# Editing a minibinder against a protein repair methyltransferase

The target is protein-L-isoaspartate(D-aspartate) O-methyltransferase from Sulfolobaceae.

Target sequence: MSTSEKEAILKYLSTIVVNSDVLEAFMKLDRRKFLPAKYSDIAYSLKHIDQPIQITKNYNTTALGLGVKMVDLLELKKSDKVLEIGTGSGYYTALMAEIVGAENVYTIEFDEEAYNLAKNNLKEYHGIHLIFGDGSLGYISGSPYDKIIVWASSPTFPYALYQQMKEKGIMIVPISDNEKRQGLYRIYKGETGSPVITKVMDVYFTRLRGLCGFWY

Starting binder sequence: MSEEHRLFKKLEEKIDKILAKLSEEEERRFLDRVNKRIAELGLPDEESARRILNEVFEEILRER

Modelled complex:
């Protein structure tokens, strides 16, 4: 779990991402620090690249391949202000912090167990704005945001998050298409008119809980 | 527990009762309208949230 395993993952990721800053951030981090010890051996397993990994009783961290691709789709630039809905273990929080700077990352977690896990995992990242709250409402105190990423499926168009996004901003968000299908969407906020919405792929995230999320 | 968690818990019974009275298609319209109104107002207090829920529910029923 050697340097050679991480290099094999890097080679794979270089075929699916376009932003070299994402790859550089990936190489700076140690994913094992964000996983339960029993899953340390699969942190950099190419065989498990598309496998979500359980981090708390109720939640998984997004599979490495998909998660890194989603971060790439944000088109992050240094100093971008980013809102993350669903901190999880904090791994993708740290990945984005390496790109935009820790002080520019706002991350909100609804689940208390996951929040406490992330707080511990991110203790070395001074400046990250880690919030325990209802992410379906966004975080108005830090708004507006250049980029927004969501790690759980929204039952509807995420109106609150969209309104907190800057013009020319990009949001990457799973949205329930119907009871059995979710799409991963790229939402671009133009200077005028309606949002530009592109379905990237089918996905399978847990439900976003909250006042503007699922109630069960 | 944050203020948002407390608000979510206070509204849980009301939401459950409303959703139990709606068809699947009506539920989607209900959630879409509630979410849009909450976004326009920002973080609502309990009174405002309950008012939004009632108003949207009545709108959906009138469309039957």
């Amino acid at each position: 779990m050697s340097t050679s395993e991480k290099e094999a993952i890097l080679k794979y990721l270089s075929t699916i991402v376009v932003n070299s800053d994402v790859l550089e951030a990936f190489m700076k981090l140690d994913r094992r620090k964000f996983l339960p010890a029993k899953y340390s051996d699969i942190a950099y397993s190419l065989k498990h690249i598309d496998q979500p990994i359980q981090i708390t009783k109720n939640y998984n961290t997004t599979a490495l391949g998909l998660g890194v691709k989603m971060v790439d789709l944000l088109e992050l630039k240094k100093s971008d202000k980013v809102l993350e809905i669903g901190t999880g273990s904090g791994y993708y929080t740290a990945l984005m912090a390496e790109i935009v700077g820790a002080e520019n990352v706002y991350t909100i977690e609804f689940d208390e167990e996951a929040y406490n896990l992330a707080k511990n995992n991110l203790k070395e990242y001074h400046g990250i704005h880690l919030i325990f709250g209802d992410g379906s409402l966004g975080y108005i105190s830090g708004s507006p945001y250049d980029k927004i990423i969501v790690w759980a499926s929204s039952p509807t168009f995420p109106y609150a998050l969209y309104q907190q996004m800057k013009e020319k901003g990009i949001m990457i968000v799973p949205i329930s298409d119907n009871e059995k299908r979710q799409g991963l969407y790229r939402i671009y906020k133009g200077e005028t008119g309606s949002p530009v919405i592109t379905k990237v792929m089918d996905v399978y995230f847990t439900r976003l809980r909250g006042l503007c999320g699922f109630w069960y | 527990m944050s203020e948002e968690h407390r608000l979510f818990k206070k509204l849980e019974e009301k939401i459950d009762k409303i959703l139990a009275k709606l068809s699947e298609e009506e539920e989607r319209r209900f959630l879409d309208r509630v979410n849009k109104r909450i976004a326009e107002l920002g973080l609502p207090d309990e009174e405002s949230a309950r008012r939004i829920l009632n108003e949207v529910f009545e709108e959906i029923l009138r469309e039957r």

Every structure and outcome here is a computed prediction, with no confirmation by experiment.

## Step 1: N35V

Is the N35V variant expected to be a stronger binder than the starting design?

Prediction: No, it is weaker. In the binder's second helix, Asn35 hydrogen-bonds to target Thr156 and the backbone of Cys212. Valine still rests against Cys212, but its side chain cannot form those bonds, which probably explains the decline. Contacts also shift elsewhere: binder His5, for example, loses its bond to the backbone of target Phe110. The starting design remains the incumbent, the best design so far.

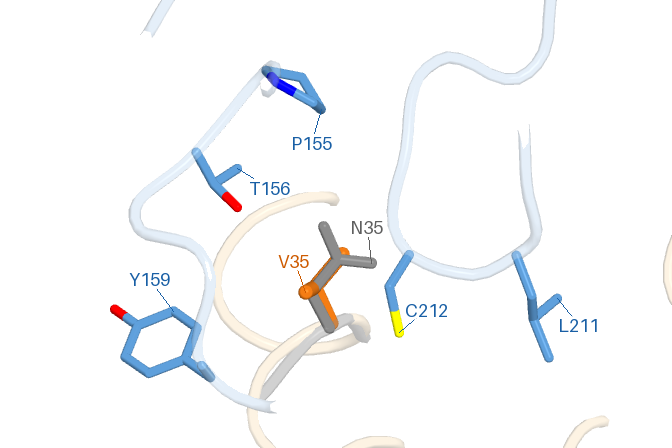
N35V, with the old side chain in gray, the new one in orange, and target residues including Thr156 and Cys212 in blue. Throughout, dashed lines are the polar contacts of just the one model drawn; the discussion ignores those that don't recur across predictions.

## Step 2: L11F

Is the L11F variant predicted to bind more tightly than the incumbent?

Prediction: No, less tightly. Leu11, in the binder's first helix, lies against target Trp215, and phenylalanine does the same. The contacts do not explain the loss, and leucine stays.

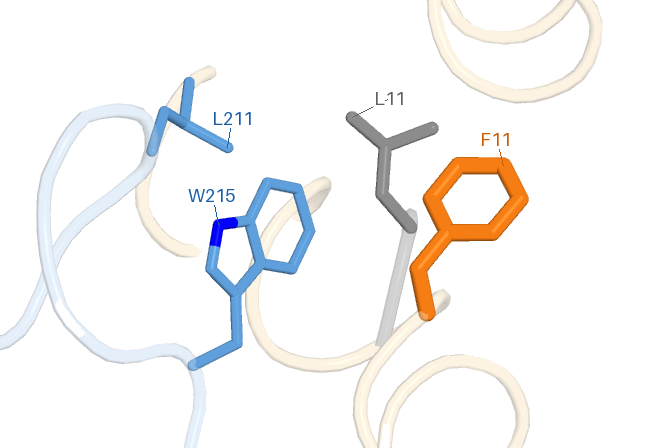
L11F beside target Leu211 and Trp215.

## Step 3: F8I and K36R

Is modelled binding lost with F8I and K36R?

Prediction: Yes, it declines sharply. In the incumbent, Phe8 on the first helix nestles against target Phe110, Gly210 and Trp215, while Lys36 on the second leans on target Tyr159. The variant cannot be placed reliably on the target, so its contacts are unknown. Losing the aromatic ring is a plausible cause, but either edit could be responsible. Neither is kept.

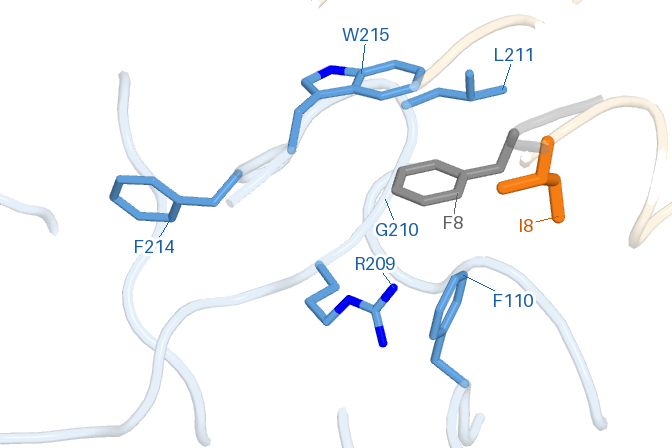
F8I, with the variant laid onto the earlier design's pose, near target Phe110, Gly210 and Trp215.

## Step 4: E12K

Is E12K harmful or helpful to the predicted complex?

Prediction: Very helpful. Glu12, in the binder's first helix, only grazes target Trp215. Lysine lies against that residue and hydrogen-bonds to its backbone. The likely advantage is that lysine combines a long aliphatic stem with an amine that can donate to a backbone carbonyl, which a charged glutamate cannot do. The E12K variant becomes the incumbent.

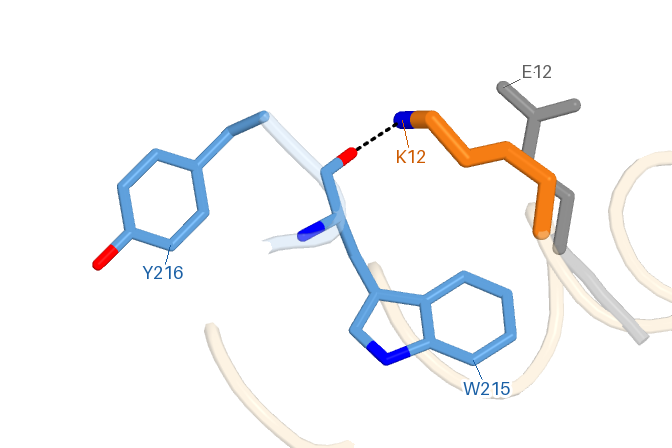
E12K beside target Trp215 and Tyr216.

## Step 5: N35M

Is N35M expected to make the binder stick better?

Prediction: No, it makes binding much worse. Methionine touches target Pro155, Thr156, Cys212 and Gly213, but gives up the hydrogen bonds of binder Asn35. On the first helix, binder Leu7, Phe8 and Leu11 lose contact with target Leu211, Phe110 and Trp215, respectively. The added packing, including new contacts from the second helix to Trp215, apparently cannot repay these losses. Asn35 stays.

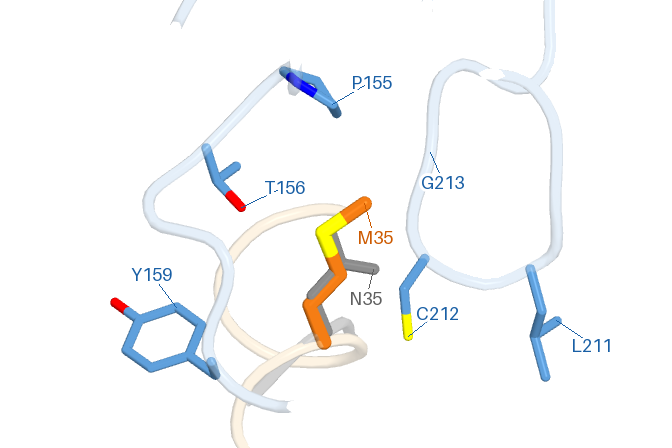
N35M among target Pro155, Thr156, Cys212 and Gly213.

## Step 6: I15V

Does the I15V variant, as modelled, hold the target more tightly than the incumbent does?

Prediction: Yes, more tightly. Ile15, in the binder's first helix, rests on target Trp215, and valine keeps that contact with one carbon fewer. The smaller branched side chain may fit more comfortably, though the contacts show no difference. I15V is carried forward with E12K.

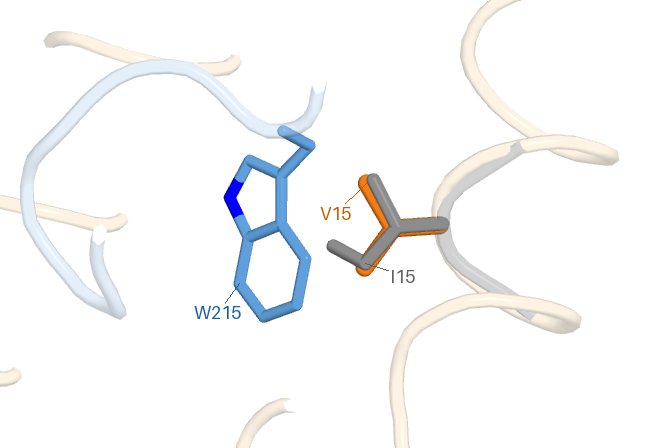
I15V next to target Trp215.

## Step 7: L7M and F8V

Is the variant with L7M and F8V predicted to be a stronger binder?

Prediction: No, it is weaker. Methionine at binder position 7 preserves leucine's contact with target Leu211. Valine at position 8 touches target Gly210 and Leu211 but no longer reaches Phe110 or Trp215, and binder Lys12 also stops packing against Trp215. The missing ring between those target aromatics is a likely cause, although the edits are not separated. Both are dropped.

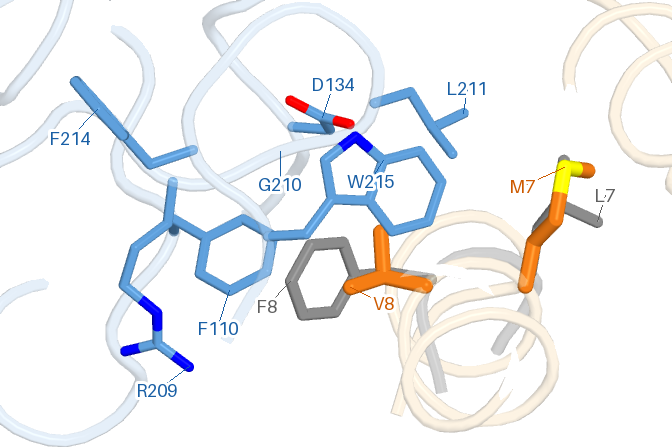
F8V and L7M near target Phe110, Gly210, Leu211 and Trp215.

## Step 8: N35K

Is predicted binding lost with N35K?

Prediction: Yes, it falls steeply. Lysine spreads across target Pro155, Thr156, Cys212 and Gly213 and bonds to the Gly213 backbone, but the asparagine's bonds to Thr156 and Cys212 disappear. Binder Glu24 and Glu27 also lose their hydrogen bonds to target Glu179 and Tyr216, respectively. A polar tip alone seems a poor substitute for asparagine's bonding geometry. The incumbent stands.

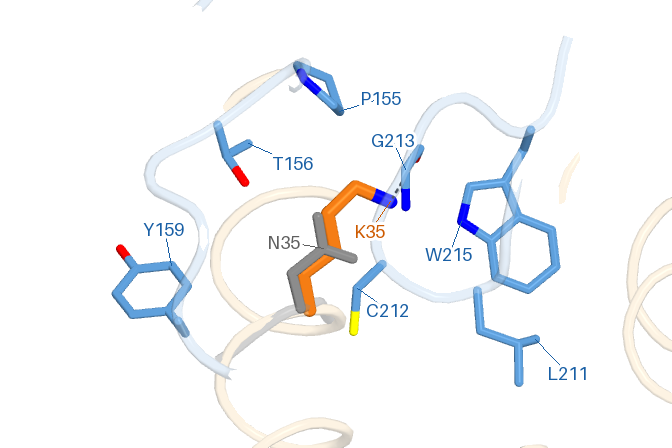
N35K among target Pro155, Thr156, Cys212 and Gly213.

## Step 9: A39H

Does A39H harm or help the modelled complex?

Prediction: It harms it. Ala39, in the binder's second helix, sits against target Tyr159 and Ala160. Histidine retains these neighbors and adds a hydrogen bond to target Gln163, so the contacts alone do not account for the result. Fitting a larger, polar ring here may cost more than the bond returns. Alanine stays.

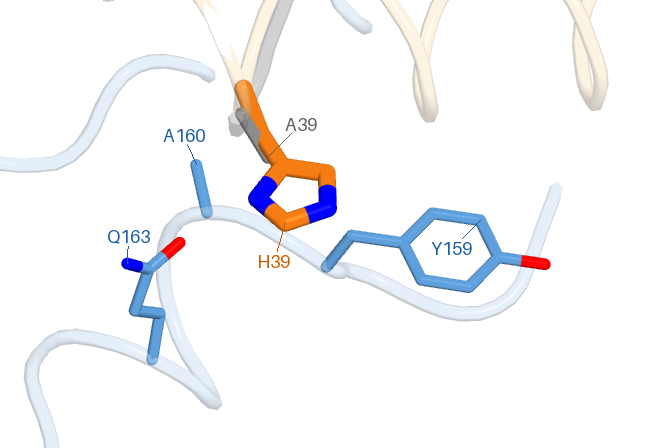
A39H with target Tyr159, Ala160 and Gln163.

## Step 10: H5F and N35Y

Would you expect H5F and N35Y together to make the binder stick better?

Prediction: No, binding stays roughly where it was. On the binder's first helix, phenylalanine keeps the packing of His5 against target Phe110, Phe132 and Gly133 and adds Asp134, but loses the bond to the Phe110 backbone. Binder Tyr35 trades the asparagine's bonds for new ones to target Trp215 and the Gly213 backbone. Binder Phe8 also loses touch with target Phe110. Gains and losses may cancel, so neither edit can be called neutral alone. Neither is kept.

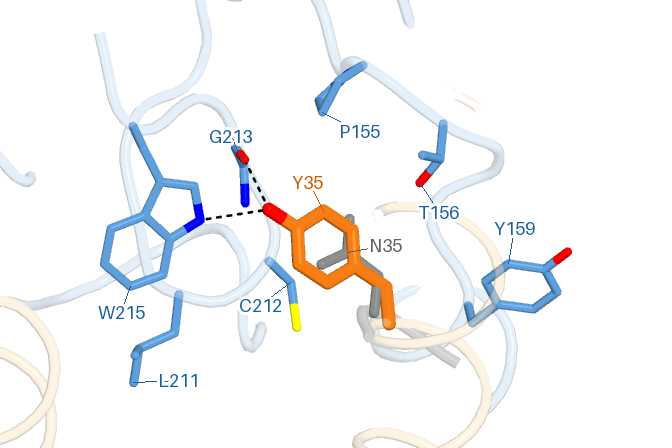
N35Y near target Thr156, Cys212, Gly213 and Trp215.

## Step 11: H5Q

Is the H5Q variant computed to be a stronger binder?

Prediction: No, it binds about as well. Like binder His5, glutamine hydrogen-bonds to the backbone of target Phe110 and lies against Phe110, Phe132 and Gly133. Its amide appears able to do the job of histidine's ring. With no gain, the incumbent keeps His5.

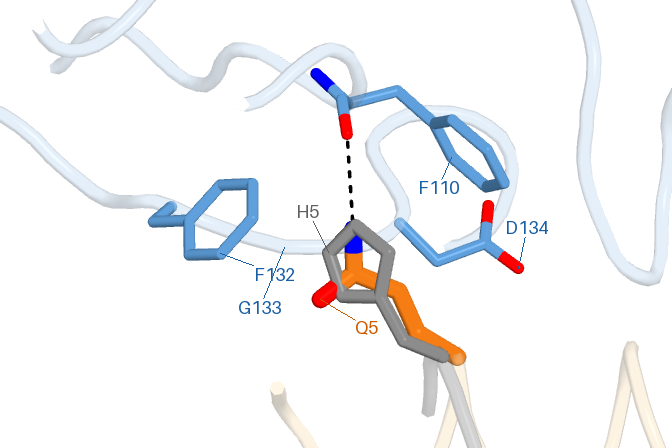
H5Q beside target Phe110, Phe132, Gly133 and Asp134.

## Step 12: L19F

Is the L19F variant expected to bind more tightly than the incumbent?

Prediction: No, about as tightly. Leu19, late in the binder's first helix, touches target Tyr216, whereas phenylalanine meets Trp215. Binder Glu24 and Glu27 lose their respective bonds to target Glu179 and Tyr216. The new aromatic contact may offset these losses, or they may matter little. Leu19 stays.

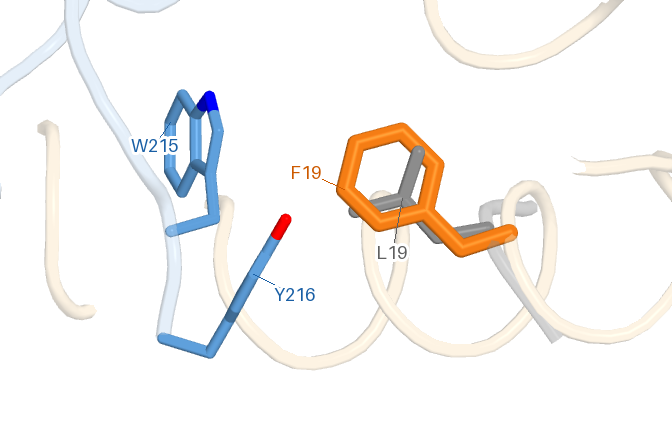
L19F next to target Trp215 and Tyr216.

## Step 13: F8S and E40L

Is computed binding lost with F8S and E40L?

Prediction: Yes, by a wide margin. Serine at binder position 8 makes no lasting contact where phenylalanine meets target Phe110, Gly210 and Trp215. Nearby, binder Glu4 loses packing against target Asp134 and Leu137, and binder Arg6 replaces His5 in bonding to the Phe110 backbone. Position 40, in the binder's second helix, only brushes target Gln163 with either side chain. This points toward F8S without isolating it. Both edits are discarded.

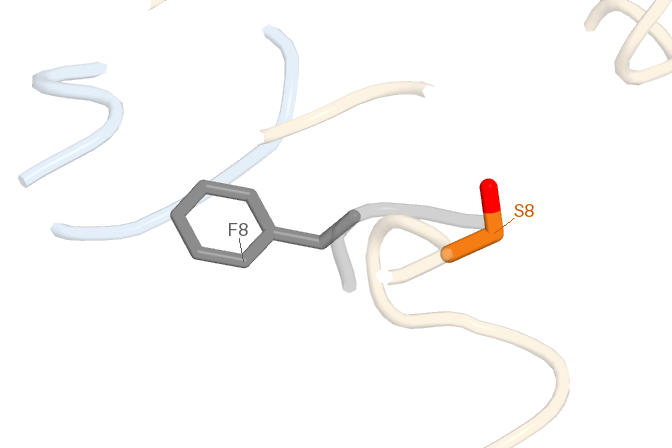
F8S, with the old binder laid onto the new pose and no target residue close enough to be drawn.

## Step 14: E24H

Is E24H harmful or helpful to the predicted complex?

Prediction: Neither; it is roughly neutral. Glu24, in the binder's second helix, bonds to the backbone of target Glu179 but brings like charges close together. Histidine removes that pairing while still touching and hydrogen-bonding to Glu179. The repulsion may be cheap, perhaps because water screens it. The incumbent is unchanged.

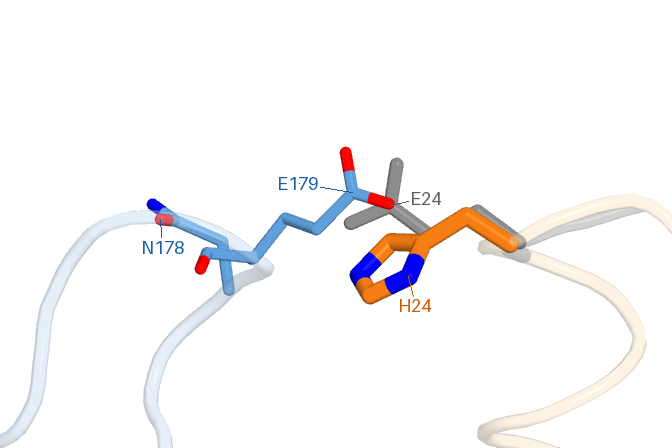
E24H beside target Asn178 and Glu179.

## Step 15: L43H

Is L43H predicted to make the binder stick better?

Prediction: No, binding is about the same. Leu43, in a binder loop, makes only glancing contact with target Leu137 and Leu211, and histidine finds no consistent partner. Leucine probably contributes little that could be lost. The edit is not adopted.

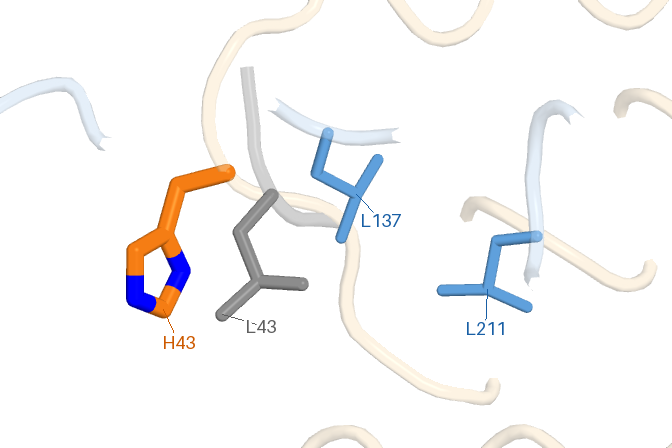
L43H near target Leu137 and Leu211.

## Step 16: E4D and L43E

Is the variant with E4D and L43E expected to be a stronger binder?

Prediction: Yes, stronger. Early in the binder's first helix, the shorter Asp4 keeps glutamate's packing and backbone hydrogen bond with target Asp134, and touches Gly133 instead of Leu137. In the binder's loop, Glu43 now lies against target Ile140, and neighboring Pro44 gains contact with target Leu211. Helix and loop may both seat better, but the credit cannot be divided. Both edits enter the incumbent.

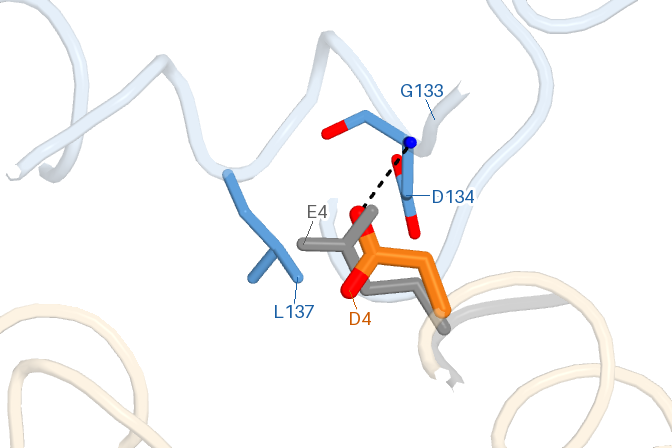
E4D with target Gly133, Asp134 and Leu137.

## Step 17: H5F

Does the H5F variant, as modelled, bind more tightly than the incumbent?

Prediction: No, less tightly. Phenylalanine still meets target Phe110 and Phe132, but lacks histidine's bond to the Phe110 backbone and its contact with Gly133. Binder Asp4 also loses its bond to the backbone of target Asp134. A hydrogen-bonding side chain therefore seems preferable here. N35Y may have offset such a cost in step 10, though the incumbent differs now. His5 stays.

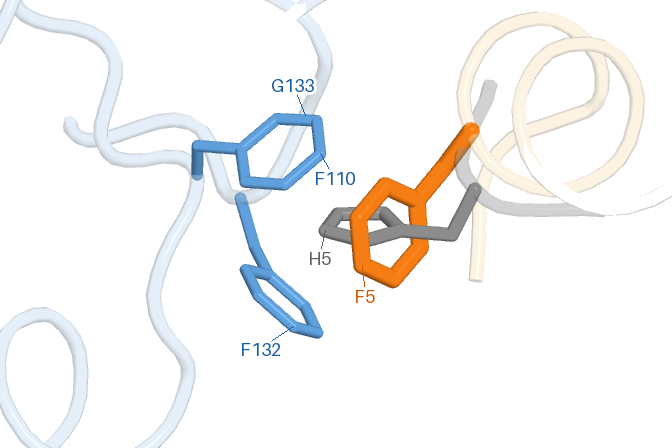
H5F beside target Phe110, Phe132 and Gly133.

## Step 18: S2E and P44I

Is predicted binding lost with S2E and P44I?

Prediction: Yes, it declines. Ser2, near the binder's N-terminus, skims target Phe132 and Gly133, while glutamate there holds no stable contact. Replacing binder Pro44 with isoleucine retains target Leu137 but loses Leu211, and binder Glu43 parts from target Ile140. Proline's rigidity may hold this loop in place, although S2E could share the blame. Neither edit is kept.

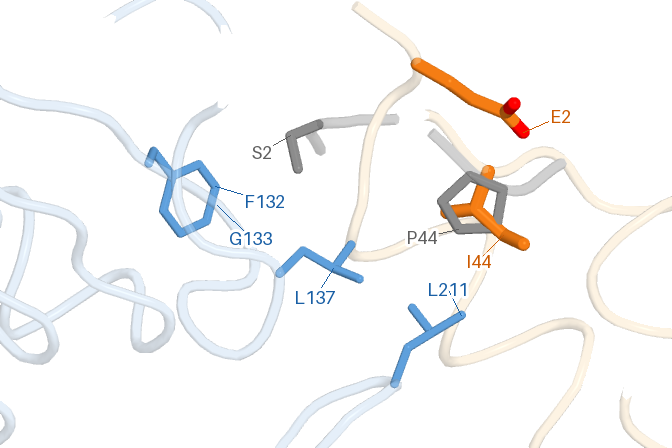
P44I and S2E with target Phe132, Gly133, Leu137 and Leu211.

## The resulting design

The best design overall is the incumbent from step 16, carrying E4D, E12K, I15V and L43E. Its interface is modelled with confidence, and it is predicted to bind far better than the starting design.

Final sequence: MSEDHRLFKKLKEKVDKILAKLSEEEERRFLDRVNKRIAELGEPDEESARRILNEVFEEILRER

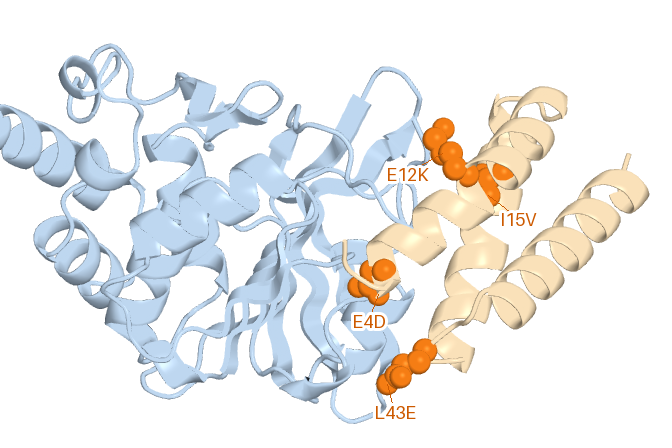
The whole final complex, with the target in pale blue, the binder in pale orange, and the side chains that differ from the start as orange spheres.

## What this target wants from a binder

The predictions favor a first helix that covers target Trp215. That means phenylalanine at binder position 8, also reaching target Phe110, with leucine over phenylalanine at 11 and valine over isoleucine at 15. Lysine at 12, which adds a backbone hydrogen bond, gives the largest predicted gain.

They also favor well-placed polar side chains: histidine or glutamine at binder position 5 for the backbone of target Phe110, and asparagine at 35 for target Thr156 and Cys212. Binder Asp4 and Glu43 are favored as a pair, with Pro44 retained against target Leu137 and Leu211, and a small Ala39 against target Tyr159 and Ala160.

On the binder, the predictions argue against valine, methionine or lysine at 35, phenylalanine at 5 and histidine at 39. Tyrosine at 35 remains unresolved. Every variant that shrinks Phe8 fares worse, though each carries a second edit. The single edits at 19, 24 and 43 make little predicted difference.